Q: The target is excinuclease ABC subunit C from the Parcubacteria group, or possibly one domain of it: MWWGGGIIEIFTYIIQSLNNETFYTGISNSPSKRVTEHNRGKLSYTAVRRPWKLVYKKRHNSYGEVRKHEKLLKKKNKKYKKYLAEKWAASSVG

The starting antibody Fv is: VH: EVQLQESGPGLAKPSQTLSLTCSVTGSSVTDDEWNWIRKFPGNKLEYMGYIDIFGFTHYNPSLKSQISITRDTSKNHYYLQLNSVTTEDTATYYCARSIPPEDIIDVWGTGTTVTVSS VL: DIVLTQSPASLPVSLGQRATISCRASKSLDIGSTKYLHWYQQKPGQPPKPLIYLASKLQSGVPARFSGSGSGTDFTLNIHPVEEEDAATYYCQHSYTYIYTFGGGTKLEIK

Here is the predicted structure of the unmutated complex.
């Protein structure tokens, strides 16, 4: 917000534990960097379920929209997040 | 019971913008996925696109420069806009609901026929 | 784009016999054990009706004489025994990506 004089690039993201298939939803301006931080144990909550893989991201141009999207995603159950991850992977070139 | 009904012009002229409305009852347009599909003369179906529960749209690449799908949550409607139509856009247009994660398109409108001619 | 090729385009069949309709995808529609291929029936003057979802699961209210099978790129709809009310056009459709596509359709005709 304070640096909002320019274009803001920020993402909602979902990571999935390769150990137990648990999902974690967050916001970051760099999801790939944030996944690396999770895998290094920076946050104790995610450290216990390492390793993690990025399975979804969506770019937003405002903090308001990214927060709204994150809130909606956090309400979704594991079945829906798995579905979203699968569709994202199938529709992405990477 | 979920019901969908298309409305719009029966006739359009080439180069005009085609605008269709889908009126939804029995469910909210903020739930599930809301699709547009058309059926050409000759019985070929073409998937056009959808708007998801987050309000994000996904369009058939062949239509991406022409198509816009929007919703009005207060009226519980969603819309199709197709720019710069030609006679090749003559079709019966359906609005329809699909439900993730199964993705089946389970409820369809009755369809509205649009003829594009001079 | 994922192309779905249906065969045959026209299928004449006698009452009580088996109708077999093929749908071939240009790319595998499997993610794990889930197969993102669906079947619809459309009669003249009506919108399409769902029949089978996720390759083999019967939609509620659809008679047990309809069945779906297949995986990967090859899928089949079977109707046995064929009844008069089954005269219609049948379409396969995938939801593997955000952009869905339909097969070209198979018109089932009763002899």
């Amino acid at each position: 917000m304070w640096w909002g004089g320019g274009i803001i690039e920020i993402f909602t993201y979902i990571i999935q534990s390769l150990n137990n298939e648990t999902f974690y939803t967050g916001i970051s301006n760099s999801p790939s960097k944030r996944v690396t931080e999770h895998n290094r144990g920076k946050l104790s909550y995610t450290a216990v379920r390492r390793p993690w893989k990025l399975v979804y991201k969506k770019r937003h141009n405002s903090y308001g929209e990214v927060r709204k999207h994150e809130k909606l995603l956090k309400k979704k159950n594991k079945k829906y997040k798995k579905y979203l991850a699968e569709k994202w992977a199938a529709s992405s070139v990477g | 019971e979920v019901q969908l009904q298309e409305s719009g012009p029966g006739l359009a002229k080439p180069s005009q913008t085609l605008s269709l409305t889908c009126s939804v009852t029995g469910s909210s347009v903020t739930d599930d996925e809301w699709n547009w599909i058309r059926k050409f003369p000759g019985n070929k179906l073409e998937y056009m696109g959808y708007i998801d529960i987050f309000g994000f749209t996904h369009y058939n690449p062949s239509l991406k420069s022409q198509i816009s799908i929007t919703r009005d949550t207060s009226k519980n409607h969603y819309y199709l806009q197709l720019n710069s139509v030609t006679t090749e856009d003559t079709a019966t247009y359906y609005c329809a609901r699909s439900i993730p994660p199964e993705d089946i398109i389970d409820v369809w409108g009755t369809g509205t026929t649009v003829t594009v001619s001079s | 784009d994922i192309v779905l090729t249906q065969s045959p385009a026209s299928l004449p069949v006698s009452l009580g016999q088996r109708a077999t309709i093929s749908c071939r995808a240009s790319k595998s529609l499997d993610i794990g054990s889930t197969k993102y291929l669906h079947w619809y029936q459309q009669k003249p003057g009506q919108p399409p009706k769902p029949l089978i979802y996720l390759a083999s699961k019967l939609q509620s209210g659809v008679p047990a004489r309809f069945s779906g099978s297949g995986s990967g790129t090859d899928f089949t709809l079977n109707i046995h025994p064929v009844e008069e009310e089954d005269a219609a056009t049948y379409y396969c459709q995938h939801s593997y990506t955000y952009i869905y596509t339909f097969g070209g359709g198979t018109k089932l005709e009763i002899k």

Where does it sit?

A: All structures and binding outcomes here are computed, not measured. Numbering is sequential along each chain. HC and LC mark the antibody's heavy and light chains, and unprefixed residues are the target's.

The site is mostly helical. In CDR-H2, HC F54 lies against H69, L72, L73 and Y80. CDR-H3 reaches K79, Y80, Y83 and K87, while the LC loops cover E86, K87, A90 and S91.

Q: What does HC E102D do?

A: Predicted binding is about the same, so the start remains the running best. The shorter CDR-H3 side chain loses its salt bridge with K79, suggesting that this pair contributes little.

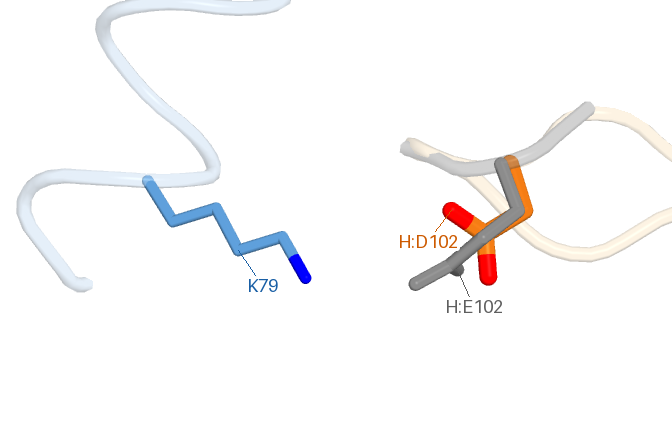
HC E102D is shown with K79, with the old side chain gray, the new one orange and the target blue. Each close-up shows one of several predicted models, with close polar atoms joined by dashes; the description keeps to bonds found in a majority of the models.

Q: And LC Y96E + LC Y98I?

A: The pair is predicted to impair binding severely. In CDR-L3, LC Y96 rests on A90, while LC Y98 lies against K87 and S91, with a backbone hydrogen bond to S91. The variant cannot be placed reliably, and neither mutation can be singled out.

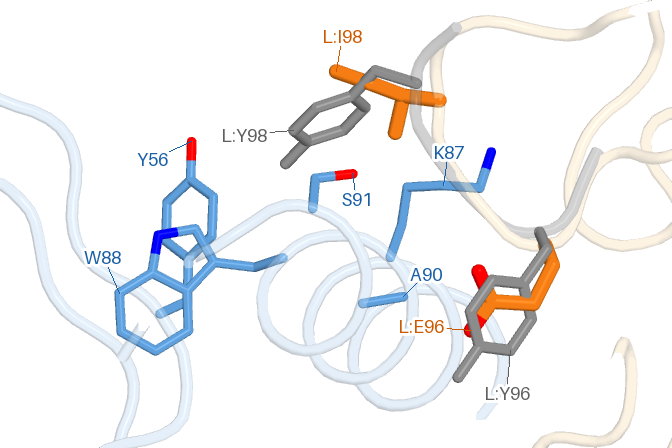
LC Y96E + LC Y98I is overlaid on the earlier pose, with K87, W88, A90 and S91.

Q: What about LC I31V + LC Y36R?

A: This design is predicted to improve binding and becomes the running best. In CDR-L1, valine keeps isoleucine's contact with E86, while arginine trades tyrosine's hydrogen bond to E86 for packing against Y83. HC E33 also gains a hydrogen bond to Y83. Fuller engagement of that ring may explain the pair's benefit.

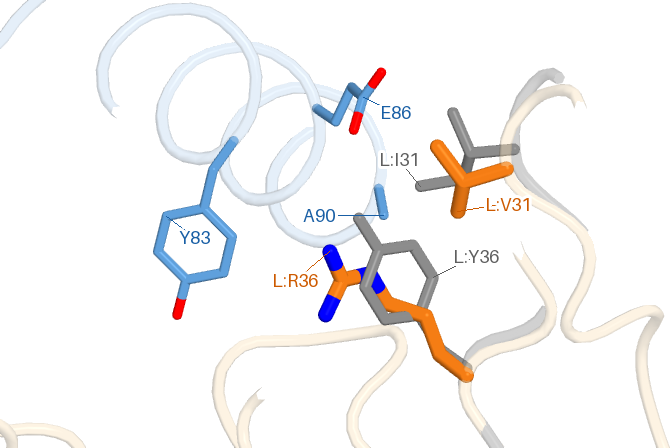
LC I31V + LC Y36R appears with Y83, E86 and A90.

Q: How does LC V31L + LC Y96H fare?

A: Predicted binding hardly moves, and neither mutation is kept. Leucine touches K87 as well as E86, but histidine only grazes K87 and A90. LC R36 ends up near the like-charged K87, and HC E33 loses its hydrogen bond. Gains and losses may cancel.

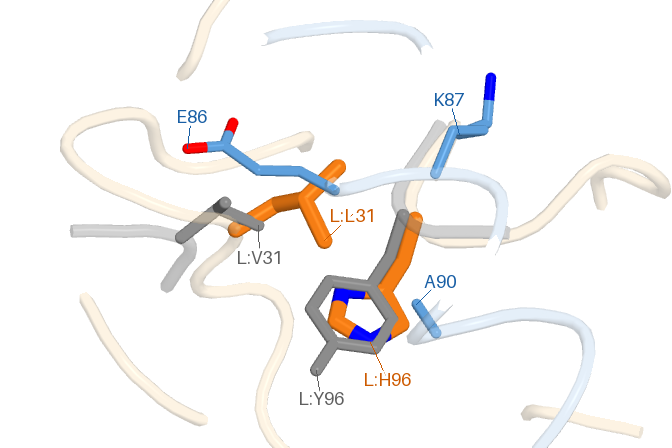
LC V31L + LC Y96H is drawn with E86, K87 and A90.

Q: What happens with HC I53Y?

A: It is predicted to improve binding, giving a new running best. This CDR-H2 position keeps K76 and exchanges Y80 for L72, while neighboring HC F54 gains L84. The ring probably helps the loop fit the hydrophobic patch.

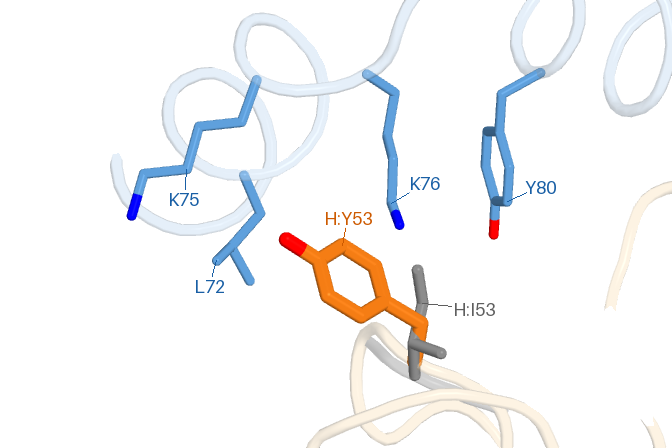
HC I53Y is shown with L72, K75, K76 and Y80.

Q: And HC F54V + LC Y98I?

A: A large impairment of binding is predicted. Smaller branched side chains replace one ring spanning H69, L72, L73, Y80 and L84, and another against K87, W88 and S91. No dependable pose emerges, so lost packing is only a likely explanation.

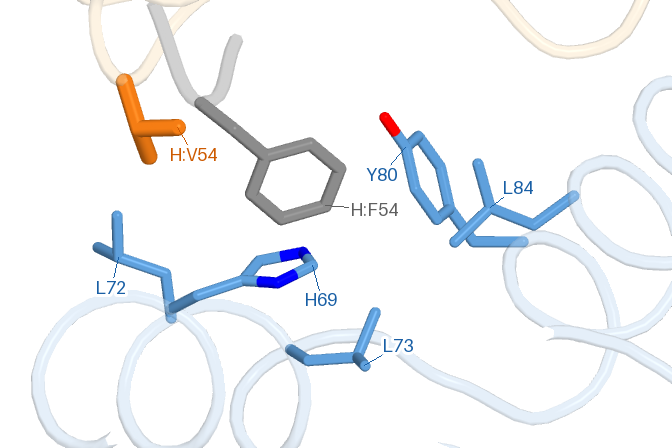
HC F54V is overlaid on the earlier pose, with H69, L72, L73, Y80 and L84.

Q: What about HC Y50L + HC F54V?

A: This too is predicted to impair binding greatly. Valine retains only H69 and L72, apparently too short to span the patch. HC Y50 merely brushes K87, and leucine there has no stable contact. The HC E33 bond to Y83 and LC Y98 packing against S91 also go. Losing phenylalanine seems the likelier cause, though it is not isolated.

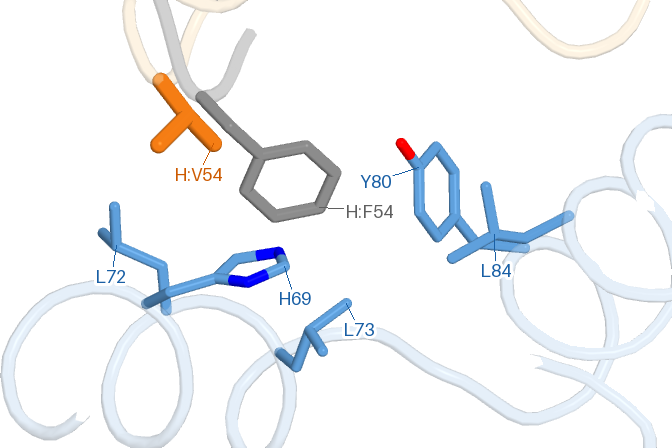
HC F54V appears with H69, L72, L73, Y80 and L84.

Q: How does HC P100T + LC T97R do?

A: The design is predicted to impair binding. Threonine keeps proline's contacts with Y80 and Y83, while arginine swaps packing against A90 and S91 for a hydrogen bond to the A90 backbone. HC F54 loses L84, LC R36 loses Y83, and LC Y98 loses its backbone bond to S91, suggesting a generally looser fit.

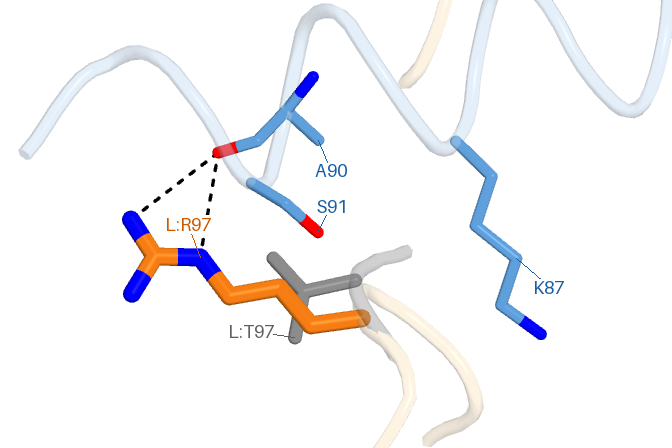
LC T97R is drawn with K87, A90 and S91.

Q: And LC Y96F?

A: Predicted binding is essentially unchanged, and the running best stays. Either ring rests on A90, so the hydroxyl seems dispensable. LC R36 gains a salt bridge with E86 without evident benefit.

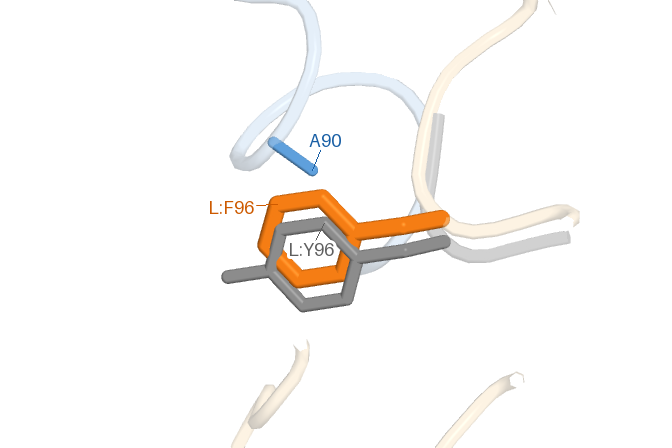
LC Y96F is shown with A90.

Q: What does HC P100W do?

A: It is predicted to impair binding sharply. Proline fits against Y80 and Y83, whereas the tryptophan variant has no reliable placement. The bulky ring may crowd the helix or reshape CDR-H3.

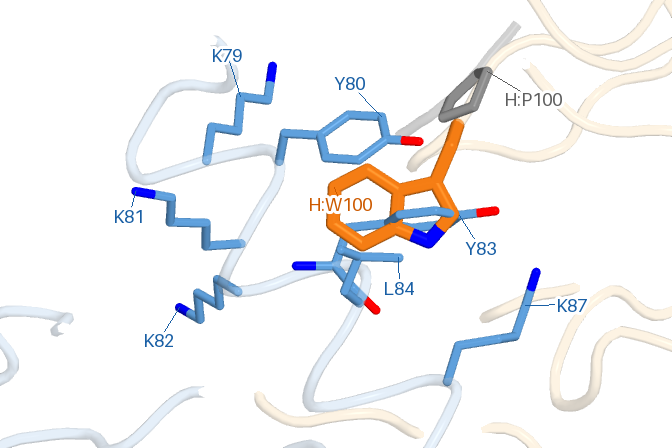
HC P100W is overlaid on the earlier pose, with target residues including Y80, Y83 and L84.

Q: What about HC I105M + LC T97S?

A: Together they are predicted to improve binding, and both join the running best. Serine keeps A90, gives up S91 and adds a backbone hydrogen bond to K87. Neither residue at HC position 105 touches the target steadily. E86 gains packing and a hydrogen bond from LC T34, plus a salt bridge from LC R36. These gains may outweigh the hydrogen bonds lost from HC D103 to Y83 and from LC Y98 to S91, but credit belongs to the pair.

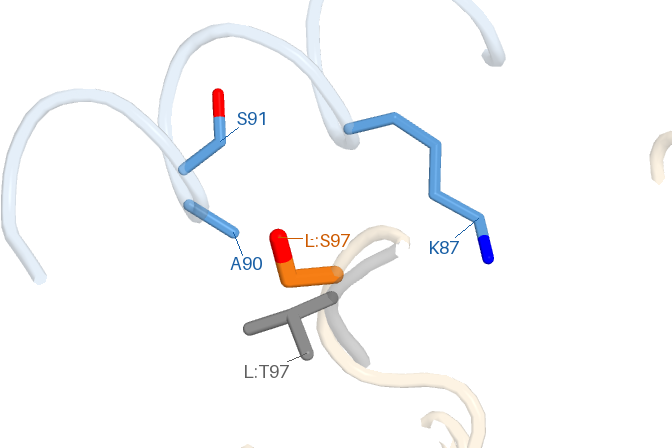
LC T97S appears with K87, A90 and S91.

Q: And LC S95A + LC S97R?

A: This pair is predicted to impair binding heavily. Both backbone hydrogen bonds to K87 disappear. Alanine makes no lasting contact, and arginine lies against A90 and S91, bonding to the A90 backbone. LC T34 leaves E86 and LC R36 leaves Y83. New HC contacts with K87 and K79 apparently cannot compensate.

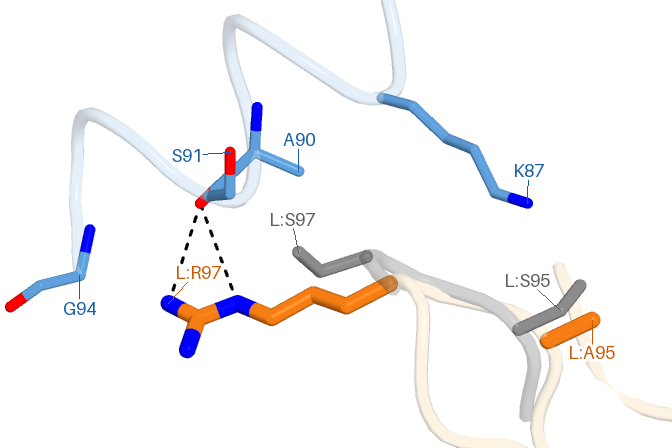
LC S95A + LC S97R is drawn with K87, A90, S91 and G94.

Q: How does LC T34P + LC Y98K fare?

A: Impaired binding is predicted. Proline still touches E86 but lacks threonine's hydrogen bond, and LC V31 loses E86. Lysine only skims K87 and S91, perhaps because a flexible, positive side chain suits K87 less than a flat ring does.

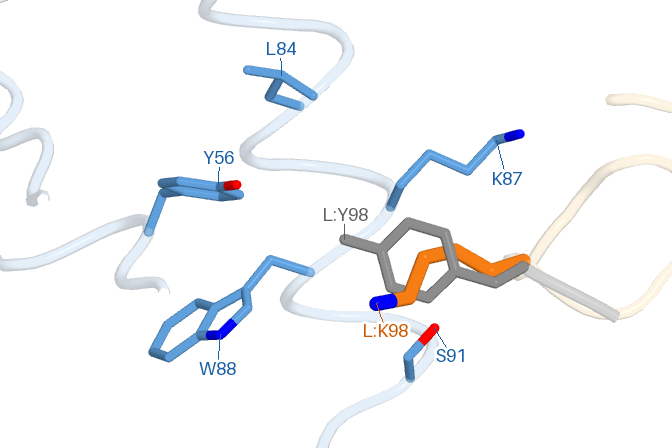
LC Y98K is shown with L84, K87, W88 and S91.

Q: What happens with HC F56S + LC Y98Q?

A: The mutations are predicted to impair binding severely. Serine loses phenylalanine's packing against K58 and H69, and glutamine loses tyrosine's against K87 and S91. The pose shifts and LC T34 leaves E86, suggesting that one or both rings anchor the antibody.

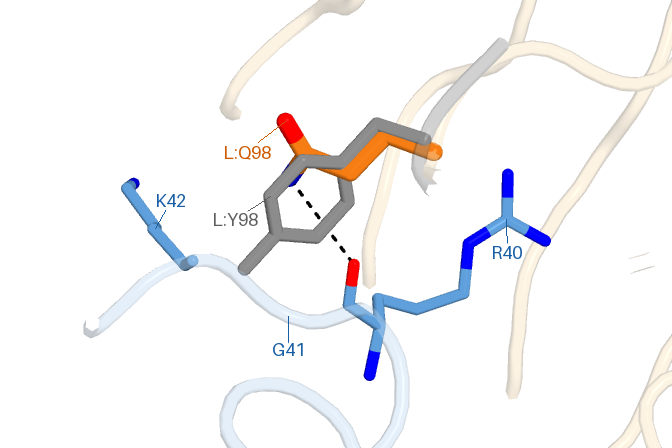
LC Y98Q is shown with the old binder overlaid on the new pose, alongside R40, G41 and K42.

Q: And HC Y53D + LC S95Q?

A: Binding is predicted to be greatly impaired. Aspartate replaces packing against L72 and K76 with a K76 salt bridge. Glutamine loses the backbone bond to K87, only brushing it and Y83. HC F54 leaves L73, Y80 and L84 for K68. New polar contacts, including HC E33 and HC Y50 with K87, seem a poor exchange for that hydrophobic packing.

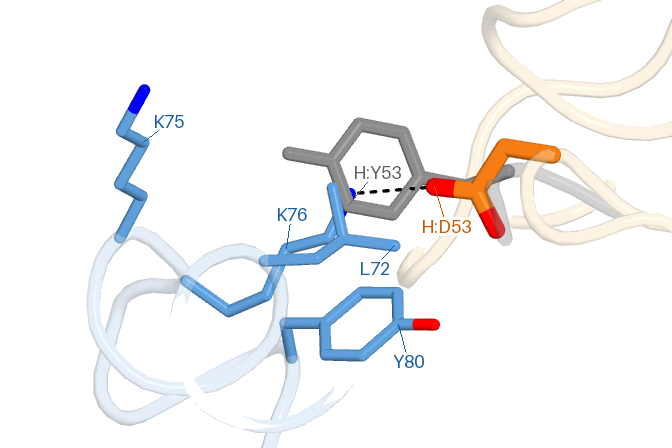
HC Y53D appears with L72, K75, K76 and Y80.

Q: What does HC F54Y do?

A: One added hydroxyl is predicted to impair binding drastically. The ring keeps H69 and L72 but leaves L73, Y80 and L84, instead touching K68 and hydrogen bonding to E65. HC D103 regains its bond to Y83, while LC T34 loses E86. The hydroxyl probably fits poorly in the hydrophobic patch and draws the ring toward polar partners.

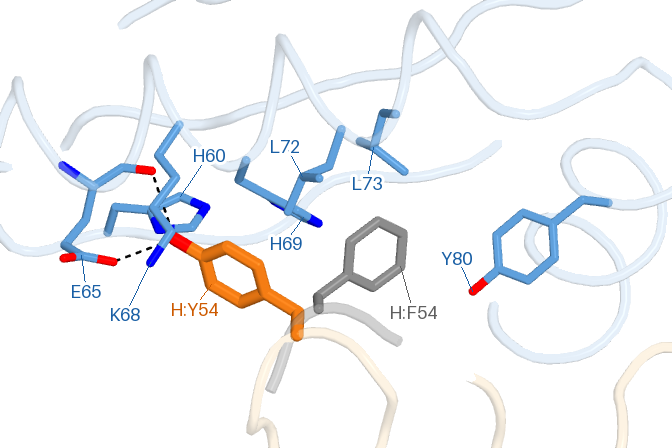
HC F54Y is drawn with E65, K68, H69, L72, L73 and Y80.

Q: Which design is best overall?

A: The one carrying HC I53Y + HC I105M + LC I31V + LC Y36R + LC T97S. It is predicted to improve binding greatly over the start, and its interface is modelled with confidence.

Its sequence is: VH: EVQLQESGPGLAKPSQTLSLTCSVTGSSVTDDEWNWIRKFPGNKLEYMGYIDYFGFTHYNPSLKSQISITRDTSKNHYYLQLNSVTTEDTATYYCARSIPPEDIMDVWGTGTTVTVSS VL: DIVLTQSPASLPVSLGQRATISCRASKSLDVGSTKRLHWYQQKPGQPPKPLIYLASKLQSGVPARFSGSGSGTDFTLNIHPVEEEDAATYYCQHSYSYIYTFGGGTKLEIK

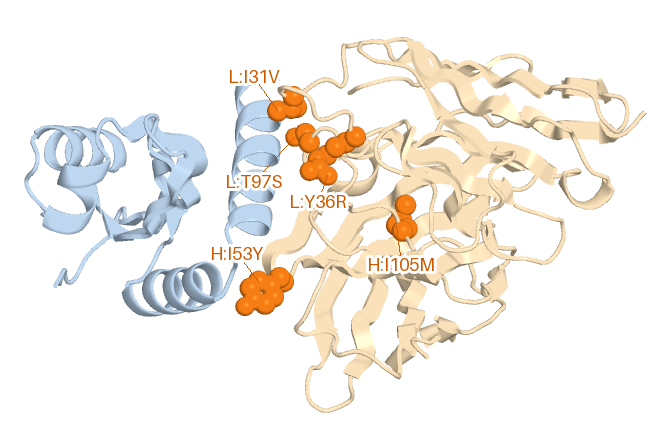
The whole final complex has the target pale blue, the binder pale orange and side chains that differ from the start as orange spheres.

Q: What does this target want from a binder?

A: The predictions favor aromatic packing from CDR-H2: HC F54 across H69, L72, L73, Y80 and L84, flanked by HC Y53 and HC F56. Compact HC P100 suits Y80 and Y83, while the LC Y98 ring lies against K87 and S91.

They also favor polar partners nearby: HC E33 for Y83, LC T34 and LC R36 for E86, and HC D103, LC Y100 and the small LC S95 and LC S97 for K87. The K79 salt bridge and the LC Y96 hydroxyl appear optional.

The clearest things to avoid are tyrosine in place of HC F54 and tryptophan in place of HC P100. Paired mutations also argue, less directly, against shrinking HC F54, removing the ring of HC Y53 or LC Y98, and putting arginine at LC position 97.